# Design review: a minibinder against HypA

The target is the hydrogenase maturation factor HypA from unclassified Spirochaetota.

Target sequence: MMRVFQPDRQFTEFTMHELSLAMSVREIVEDAAKQNGAKKVNEVNIIVGEFSSVSSDALEFAMDVAKKGSVFEEAKINIKTTKTILLCSQCNQETAMKDYIFKCGACESASVKIVSGDRMYVDSIDIEN

Starting binder sequence: RRKLLIGVLFEELYDDDDDDDDGEIIIATVRVKDEDGNVVATYVYVFYFYYDYYYFFFFFFFPQ

Here is the predicted structure of the unmutated complex.
Amino acid sequence: MMRVFQPDRQFTEFTMHELSLAMSVREIVEDAAKQNGAKKVNEVNIIVGEFSSVSSDALEFAMDVAKKGSVFEEAKINIKTTKTILLCSQCNQETAMKDYIFKCGACESASVKIVSGDRMYVDSIDIEN
Amino acid sequence: RRKLLIGVLFEELYDDDDDDDDGEIIIATVRVKDEDGNVVATYVYVFYFYYDYYYFFFFFFFPQ
């Protein structure tokens, strides 16, 4: 399956990464709608982790572009962010990452690992047959 | 009428194998769920982007 488009210069403020993700979502949603005999997609529900490589504002714009001419052109695009959770190896507590600072919220140790909130995903779609 | 509850997890890949100048690979794992939240089908899509000119994907079935 092959699609070709060219962004303009103004679109580059919203990185090509978010546009690529939005076009990927479009392909998946169209395939899922087709496989289920859907006439229309009413909602696409997306979750973005705070430490993902994805800007939710840029993704919202990219989704508005990607939906044109698709089965979900009139769909409500719901984007929700989630916190990034860090596990500290010093005190073994899980704390939410604040302000992109990679340290434990309890003991301020830098010995932390991300355990969630670092990915983007589509949570669900609402179709109408 | 039907609501389709799917989970699609997007992953970035490092471009370890390839060109420095042209693309990214997006892997999307699609999990189709029943009313109880159990995964009943899994598909994997691979998207390959070159300066916004091309998309490439394939998928697998992993039936339960």

All structures and outcomes here are computed rather than measured, so read each effect on binding as a prediction.

## F56Y and P63Q

The F56Y and P63Q edits boost predicted affinity over the starting design. Binder Phe56 only grazes target Met1, whereas Tyr56 pairs backbones with target Arg3, contacts Arg3, Phe5, Met23 and Glu27, and hydrogen-bonds to Glu27. Binder position 63 makes no lasting contact either way, so tyrosine is the likelier contributor, though the edits are not separated. This mutant becomes the running best.

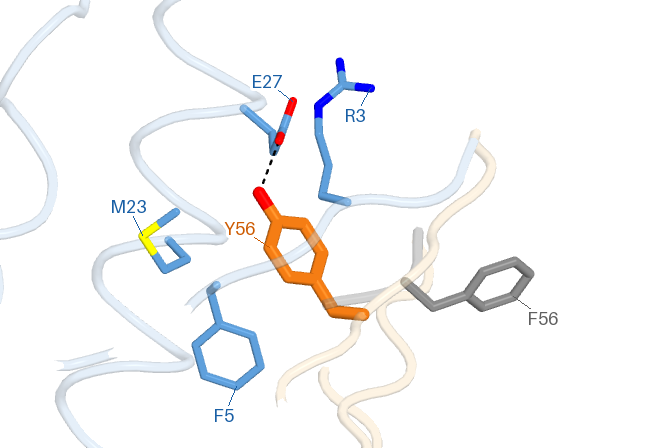
F56Y with the old binder overlaid on the new pose, showing the old side chain in gray, the new in orange, and target Arg3, Phe5, Met23 and Glu27 in blue. Dashes in these pictures mark polar contacts in a single prediction; a bond that most other predictions lack is treated as absent in the text.

## I6V and E24Y

Put simply, I6V and E24Y are predicted to make the binder stick less tightly. The shorter Val6 trades packing against target Ile125 for contact with Ser124 and a backbone bond to Asp123. Binder Tyr24 still hydrogen-bonds to target His17 but stops packing against it, and binder Phe10 loses its backbone bond to target Met120. Either edit could be responsible, and neither is kept.

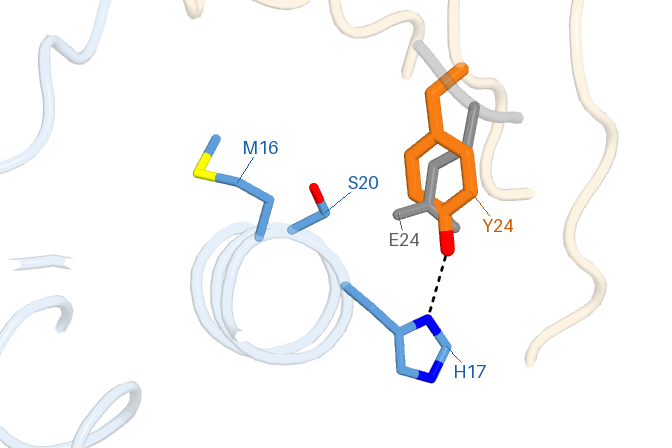
E24Y beside target Met16, His17 and Ser20.

## L4S and F10L

L4S with F10L versus the running best: a large predicted advantage to the running best. The mutant cannot be reliably placed on the target. Before the edits, binder Leu4 lies against target Asn36, Ile125 and Ile127, and binder Phe10 against target Leu21, Val25 and Met120. A polar serine and a smaller leucine plausibly weaken two largely hydrophobic anchors of the first strand.

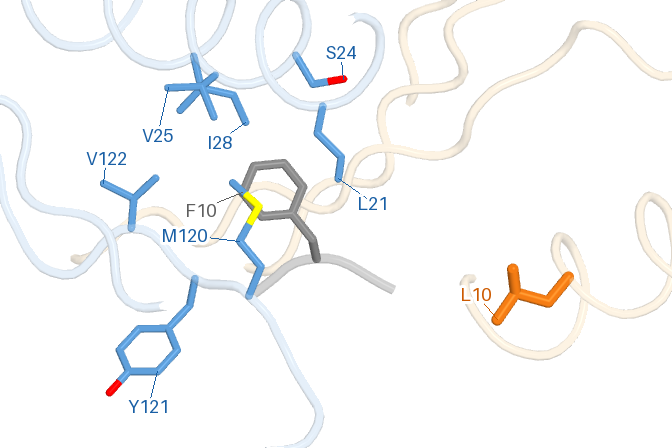
F10L overlaid on the earlier pose, among target Leu21, Val25, Met120 and Val122.

## G7Y and Y45L

With G7Y and Y45L, the design is likely a far poorer binder than the running best, and no dependable bound arrangement emerges. Binder Tyr45 rests on target Ile28 and hydrogen-bonds to Asp31, a bond that a leucine side chain cannot make. Binder Gly7 only brushes target Val122, and tyrosine adds considerable bulk there. Both edits are dropped.

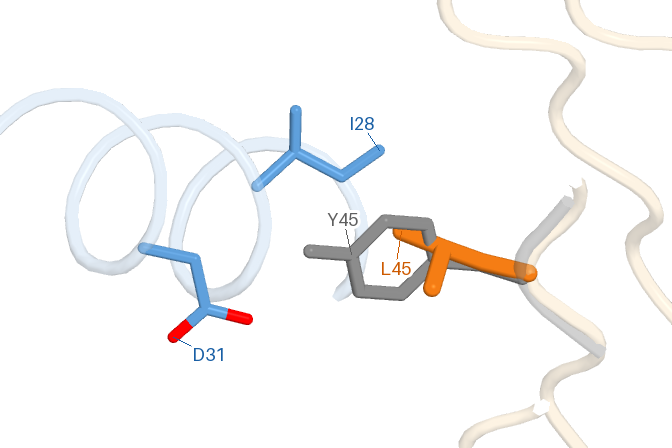
Y45L beside target Ile28 and Asp31.

## E12Y, Y43F and Y54F

Introduced into the running best, E12Y, Y43F and Y54F produce essentially no net change in modeled binding. Binder Tyr12 gives up hydrogen bonds to target His17 and Ser53 but adds packing against Leu21. Binder Phe54 exchanges a backbone bond to target Phe5 and contact with Pro7 for packing across Phe5, Met16, Leu19, Ser20 and Met23. Binder position 43 stays peripheral. New packing may offset the lost bonds, and the edits are not kept.

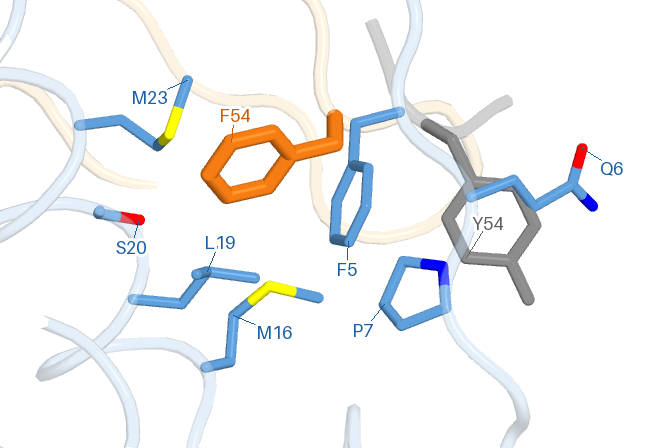
Y54F with target Phe5, Pro7, Met16, Leu19, Ser20 and Met23.

## R2K and V8F

The predicted effect of R2K and V8F on binding is strongly unfavorable, leaving no trustworthy pose. Binder Val8 sits against target Ile28 and Val122 while pairing backbones with Val122, so a phenyl ring may push the strands apart. Lysine might also fail to reproduce the hydrogen bond from binder Arg2 to target Asn36. The running best stands.

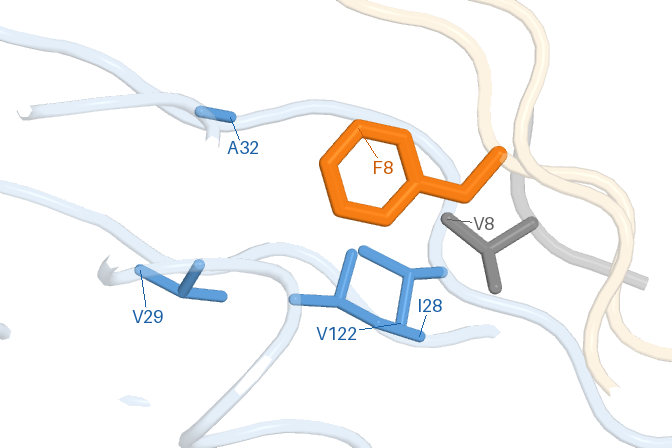
V8F among target Ile28, Val29, Ala32 and Val122.

## K3R and I6L

The K3R and I6L edits raise predicted affinity. Binder Lys3 contacts only target Ser124, while Arg3 adds salt bridges to target Glu43 and Asp126, an acidic pair suited to its broad guanidinium group. Binder Leu6 keeps the contact with target Ile125, reaches Ala32 and gains a backbone bond to Asp123. Charge pairing and hydrophobic fit may both contribute, and both edits are carried forward.

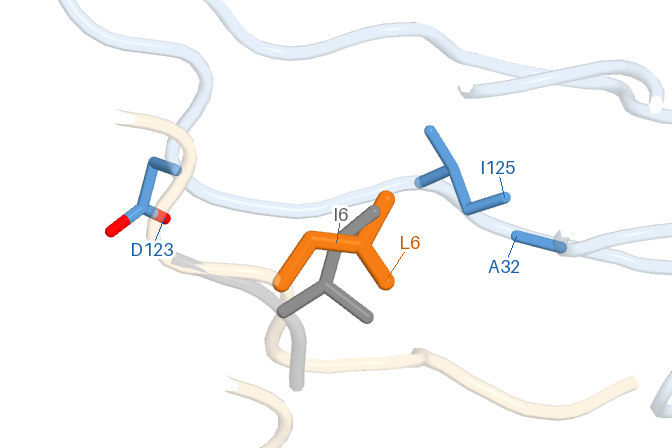
I6L with target Ala32, Asp123 and Ile125.

## F49W and F60I

In short, F49W and F60I are expected to loosen the binder's hold. Binder Trp49 meets the same target residues as phenylalanine, Ser20 and Met23, and binder position 60 still only skims target Asp31. However, binder Tyr54 loses contact with target Phe5 and Leu19 and its bond to the Ser20 backbone. The larger ring may disturb that loop. Neither edit is kept.

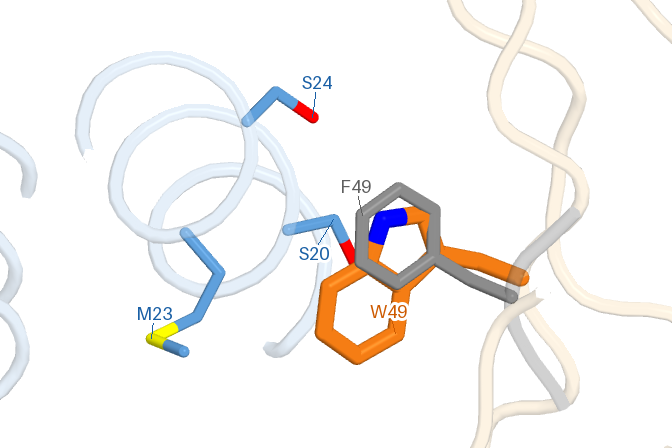
F49W beside target Ser20, Met23 and Ser24.

## G7Y and Y51V

Set against G7Y with Y51V, the running best has the predicted advantage and stays. Binder Tyr7 contacts target Tyr121 and Asp123 but lacks glycine's backbone bond to Val122. Binder Val51 loses tyrosine's contact with target Met16, and binder Tyr54 again sheds contacts. Since G7Y permits a pose here, Y45L may explain the earlier collapse, although the backgrounds differ.

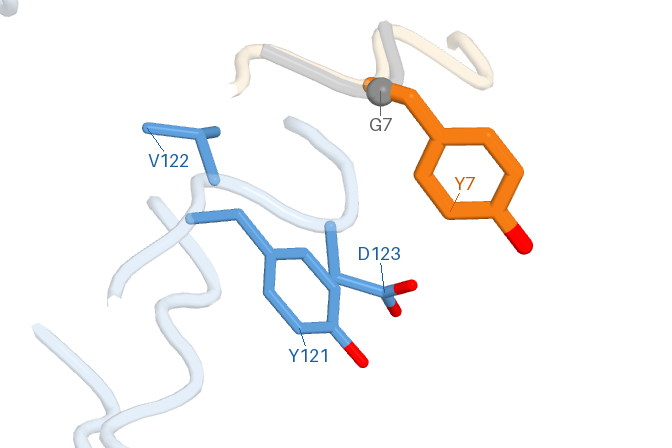
G7Y beside target Tyr121, Val122 and Asp123.

## F49N, Y51L and F58Y

The F49N, Y51L and F58Y mutant is likely a far poorer binder than the running best. Binder Asn49 hydrogen-bonds to target Ser20 but gives up packing against Ser20 and Met23, and binder Leu51 loses target Met16. Binder Tyr58 still touches target Met1, but without the backbone bond or the Arg3 and Glu27 contacts. Losses at all three sites prevent singling one out, and all are discarded.

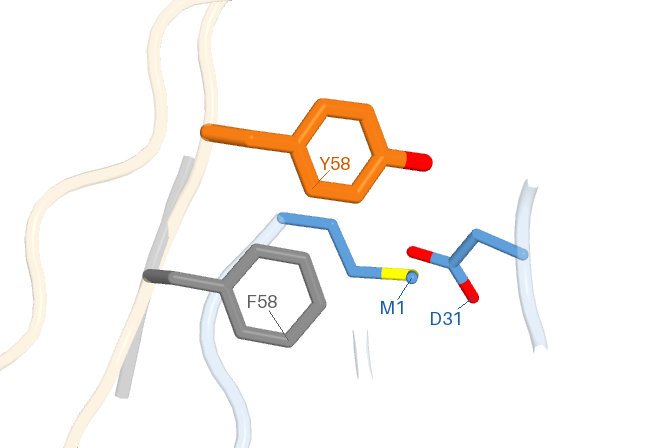
F58Y with target Met1 and Asp31, the old binder overlaid on the new pose.

## F47H, F57H and F60L

Placed in the running best, F47H, F57H and F60L produce a large loss in computed binding, with no credible placement on the target. Binder Phe47 covers target Ser24, Glu27 and Ile28, and binder Phe57 covers target Met2. The more polar histidine probably replaces one or both poorly, while binder Phe60 has little contact to lose. None is kept.

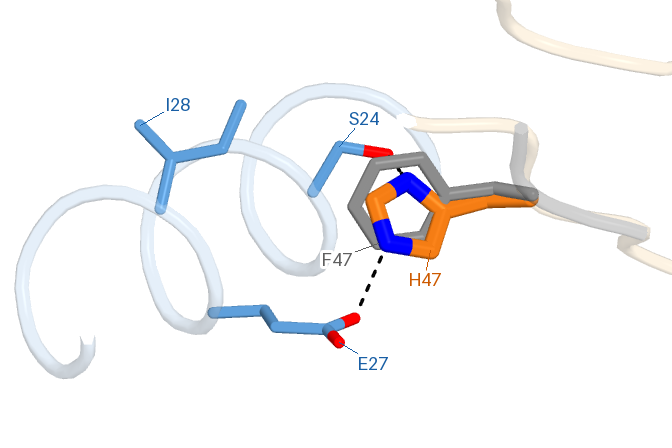
F47H beside target Ser24, Glu27 and Ile28.

## R3K, I26M and Y54H

For R3K, I26M and Y54H, the modeled effect on binding is highly unfavorable. Binder Lys3 forfeits the salt bridges to target Glu43 and Asp126, and binder Met26 keeps target Leu21 but loses Ser20. Binder His54 hardly reaches the target, where tyrosine contacts Phe5, Pro7, Met16 and Leu19 and hydrogen-bonds to Ser20. Each loss could matter, and the mutant is set aside.

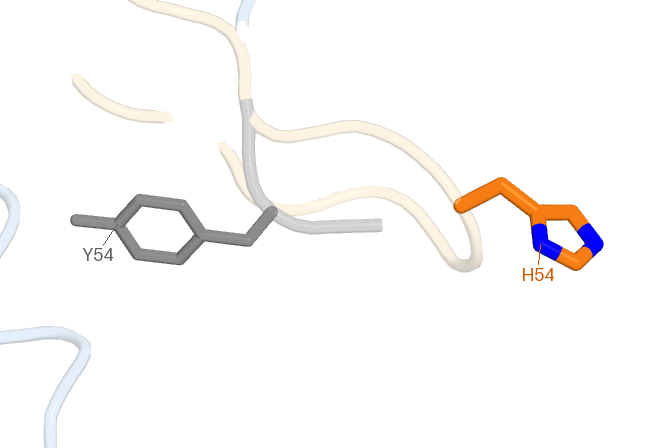
Y54H with the old binder overlaid on the new pose and no target residue near enough to draw.

## E24R and F60L

The E24R and F60L edits leave predicted affinity about unchanged. Binder Arg24 loses glutamate's hydrogen bond to target His17 and most contact with His17 and Ser20, suggesting that these are dispensable. Binder Leu60 stays marginal, which points toward the histidines as the trouble in the earlier F60L mutant. Neither edit is adopted.

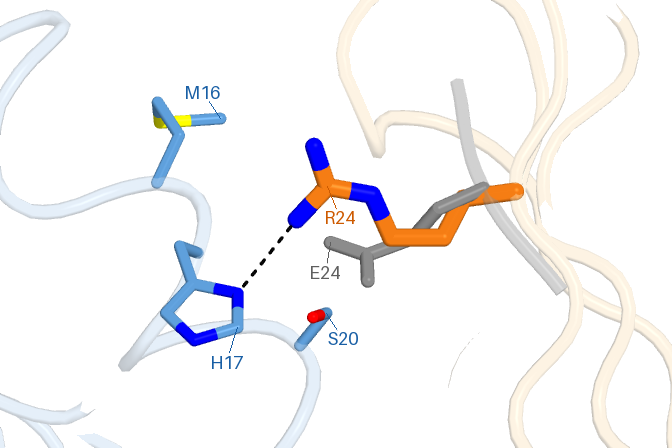
E24R near target Met16, His17 and Ser20.

## L5M and F10W

Put simply, L5M and F10W make the modeled binder stick less tightly. Binder Trp10 retains phenylalanine's packing partners and swaps a backbone bond to target Arg119 for a hydrogen bond to Ser24, while binder Met5 settles against target Ser124. Binder Gly7 loses its backbone bond to target Val122, so the bulkier indole may shift the strand. Both edits are dropped.

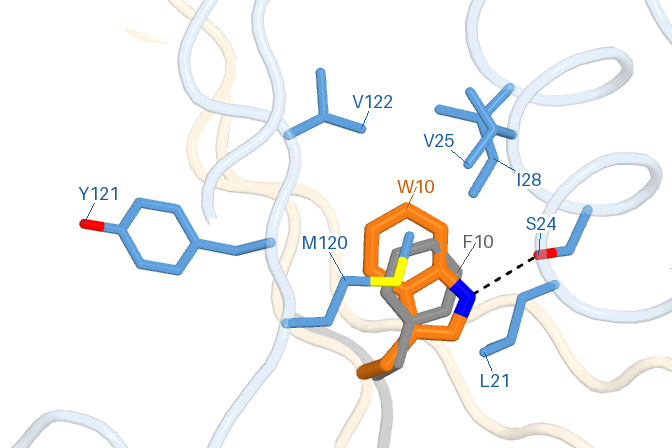
F10W among target Leu21, Ser24, Val25, Met120, Tyr121 and Val122.

## E24A and Y56F

E24A with Y56F versus the running best: a predicted tie, so neither is kept. Binder Ala24 loses its hold on target His17 and Ser20. Binder Phe56 loses the hydrogen bond to target Glu27, moves its backbone pairing from Arg3 to Phe5, and takes up Phe5 and Pro7 contacts that binder Tyr54 surrenders. This repacking may compensate for the missing hydroxyl.

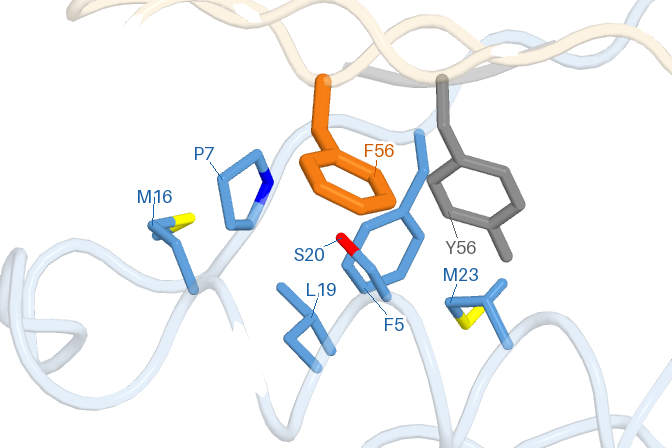
Y56F with target Phe5, Pro7, Met16, Leu19, Ser20 and Met23, the old binder overlaid on the new pose.

## G7D, L9Q and D15E

With G7D, L9Q and D15E, the design is likely a better binder than the running best. Binder Gln9 contacts target Tyr121, where leucine contacts Arg119. Binder Asp7 loses glycine's backbone bond to target Val122 and only grazes that strand, and binder position 15 has no lasting contact before or after. These contacts do not explain the gain. All three edits are carried forward.

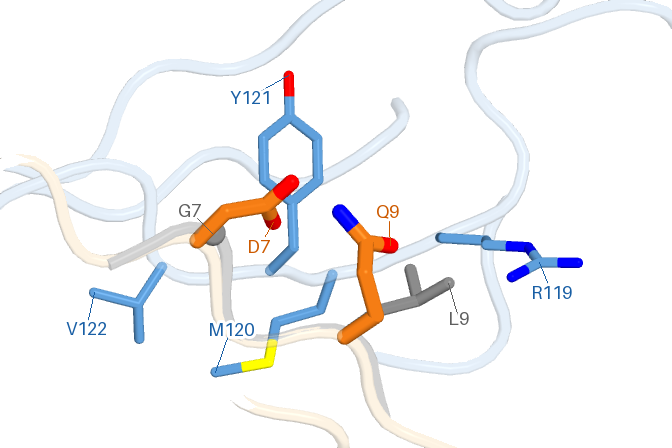
L9Q and G7D along target Arg119, Met120, Tyr121 and Val122.

## The final design

The overall best carries K3R, I6L, G7D, L9Q, D15E, F56Y and P63Q. It is predicted to bind far better than the start, with a confidently modeled interface.

Final binder sequence: RRRLLLDVQFEELYEDDDDDDDGEIIIATVRVKDEDGNVVATYVYVFYFYYDYYYYFFFFFFQQ

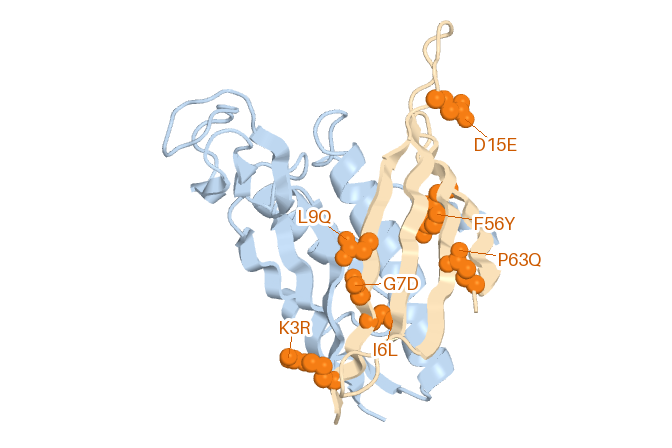
The final complex, with the target in pale blue, the binder in pale orange and the side chains that differ from the start as orange spheres.

## What HypA wants from a binder

The predictions favor a sheet that pairs backbones with two target strands, along Val122 to Ile127 and Met1 to Phe5, while covering the helix from Met16 to Asn36.

On the binder's first strand, they favor Arg3 facing target Glu43 and Asp126, followed by closely fitted hydrophobic side chains: Leu4, Leu6, a small Val8 and Phe10. Over the helix they favor binder aromatics Tyr45, Phe47, Phe49 and Tyr51, with Phe57 and Phe58 against the target's N-terminus. Binder positions 54 and 56 appear to accept tyrosine or phenylalanine, position 24 tolerates arginine or alanine, and positions 7 and 9 accommodate polar residues.

The predictions argue against enlarging binder positions 8, 10 or 49, shrinking 4, 6 or 10, placing tyrosine at 7, or replacing the contacting aromatics with aliphatic or smaller polar residues. Every mutant combines edits, so these preferences for individual positions remain inferences.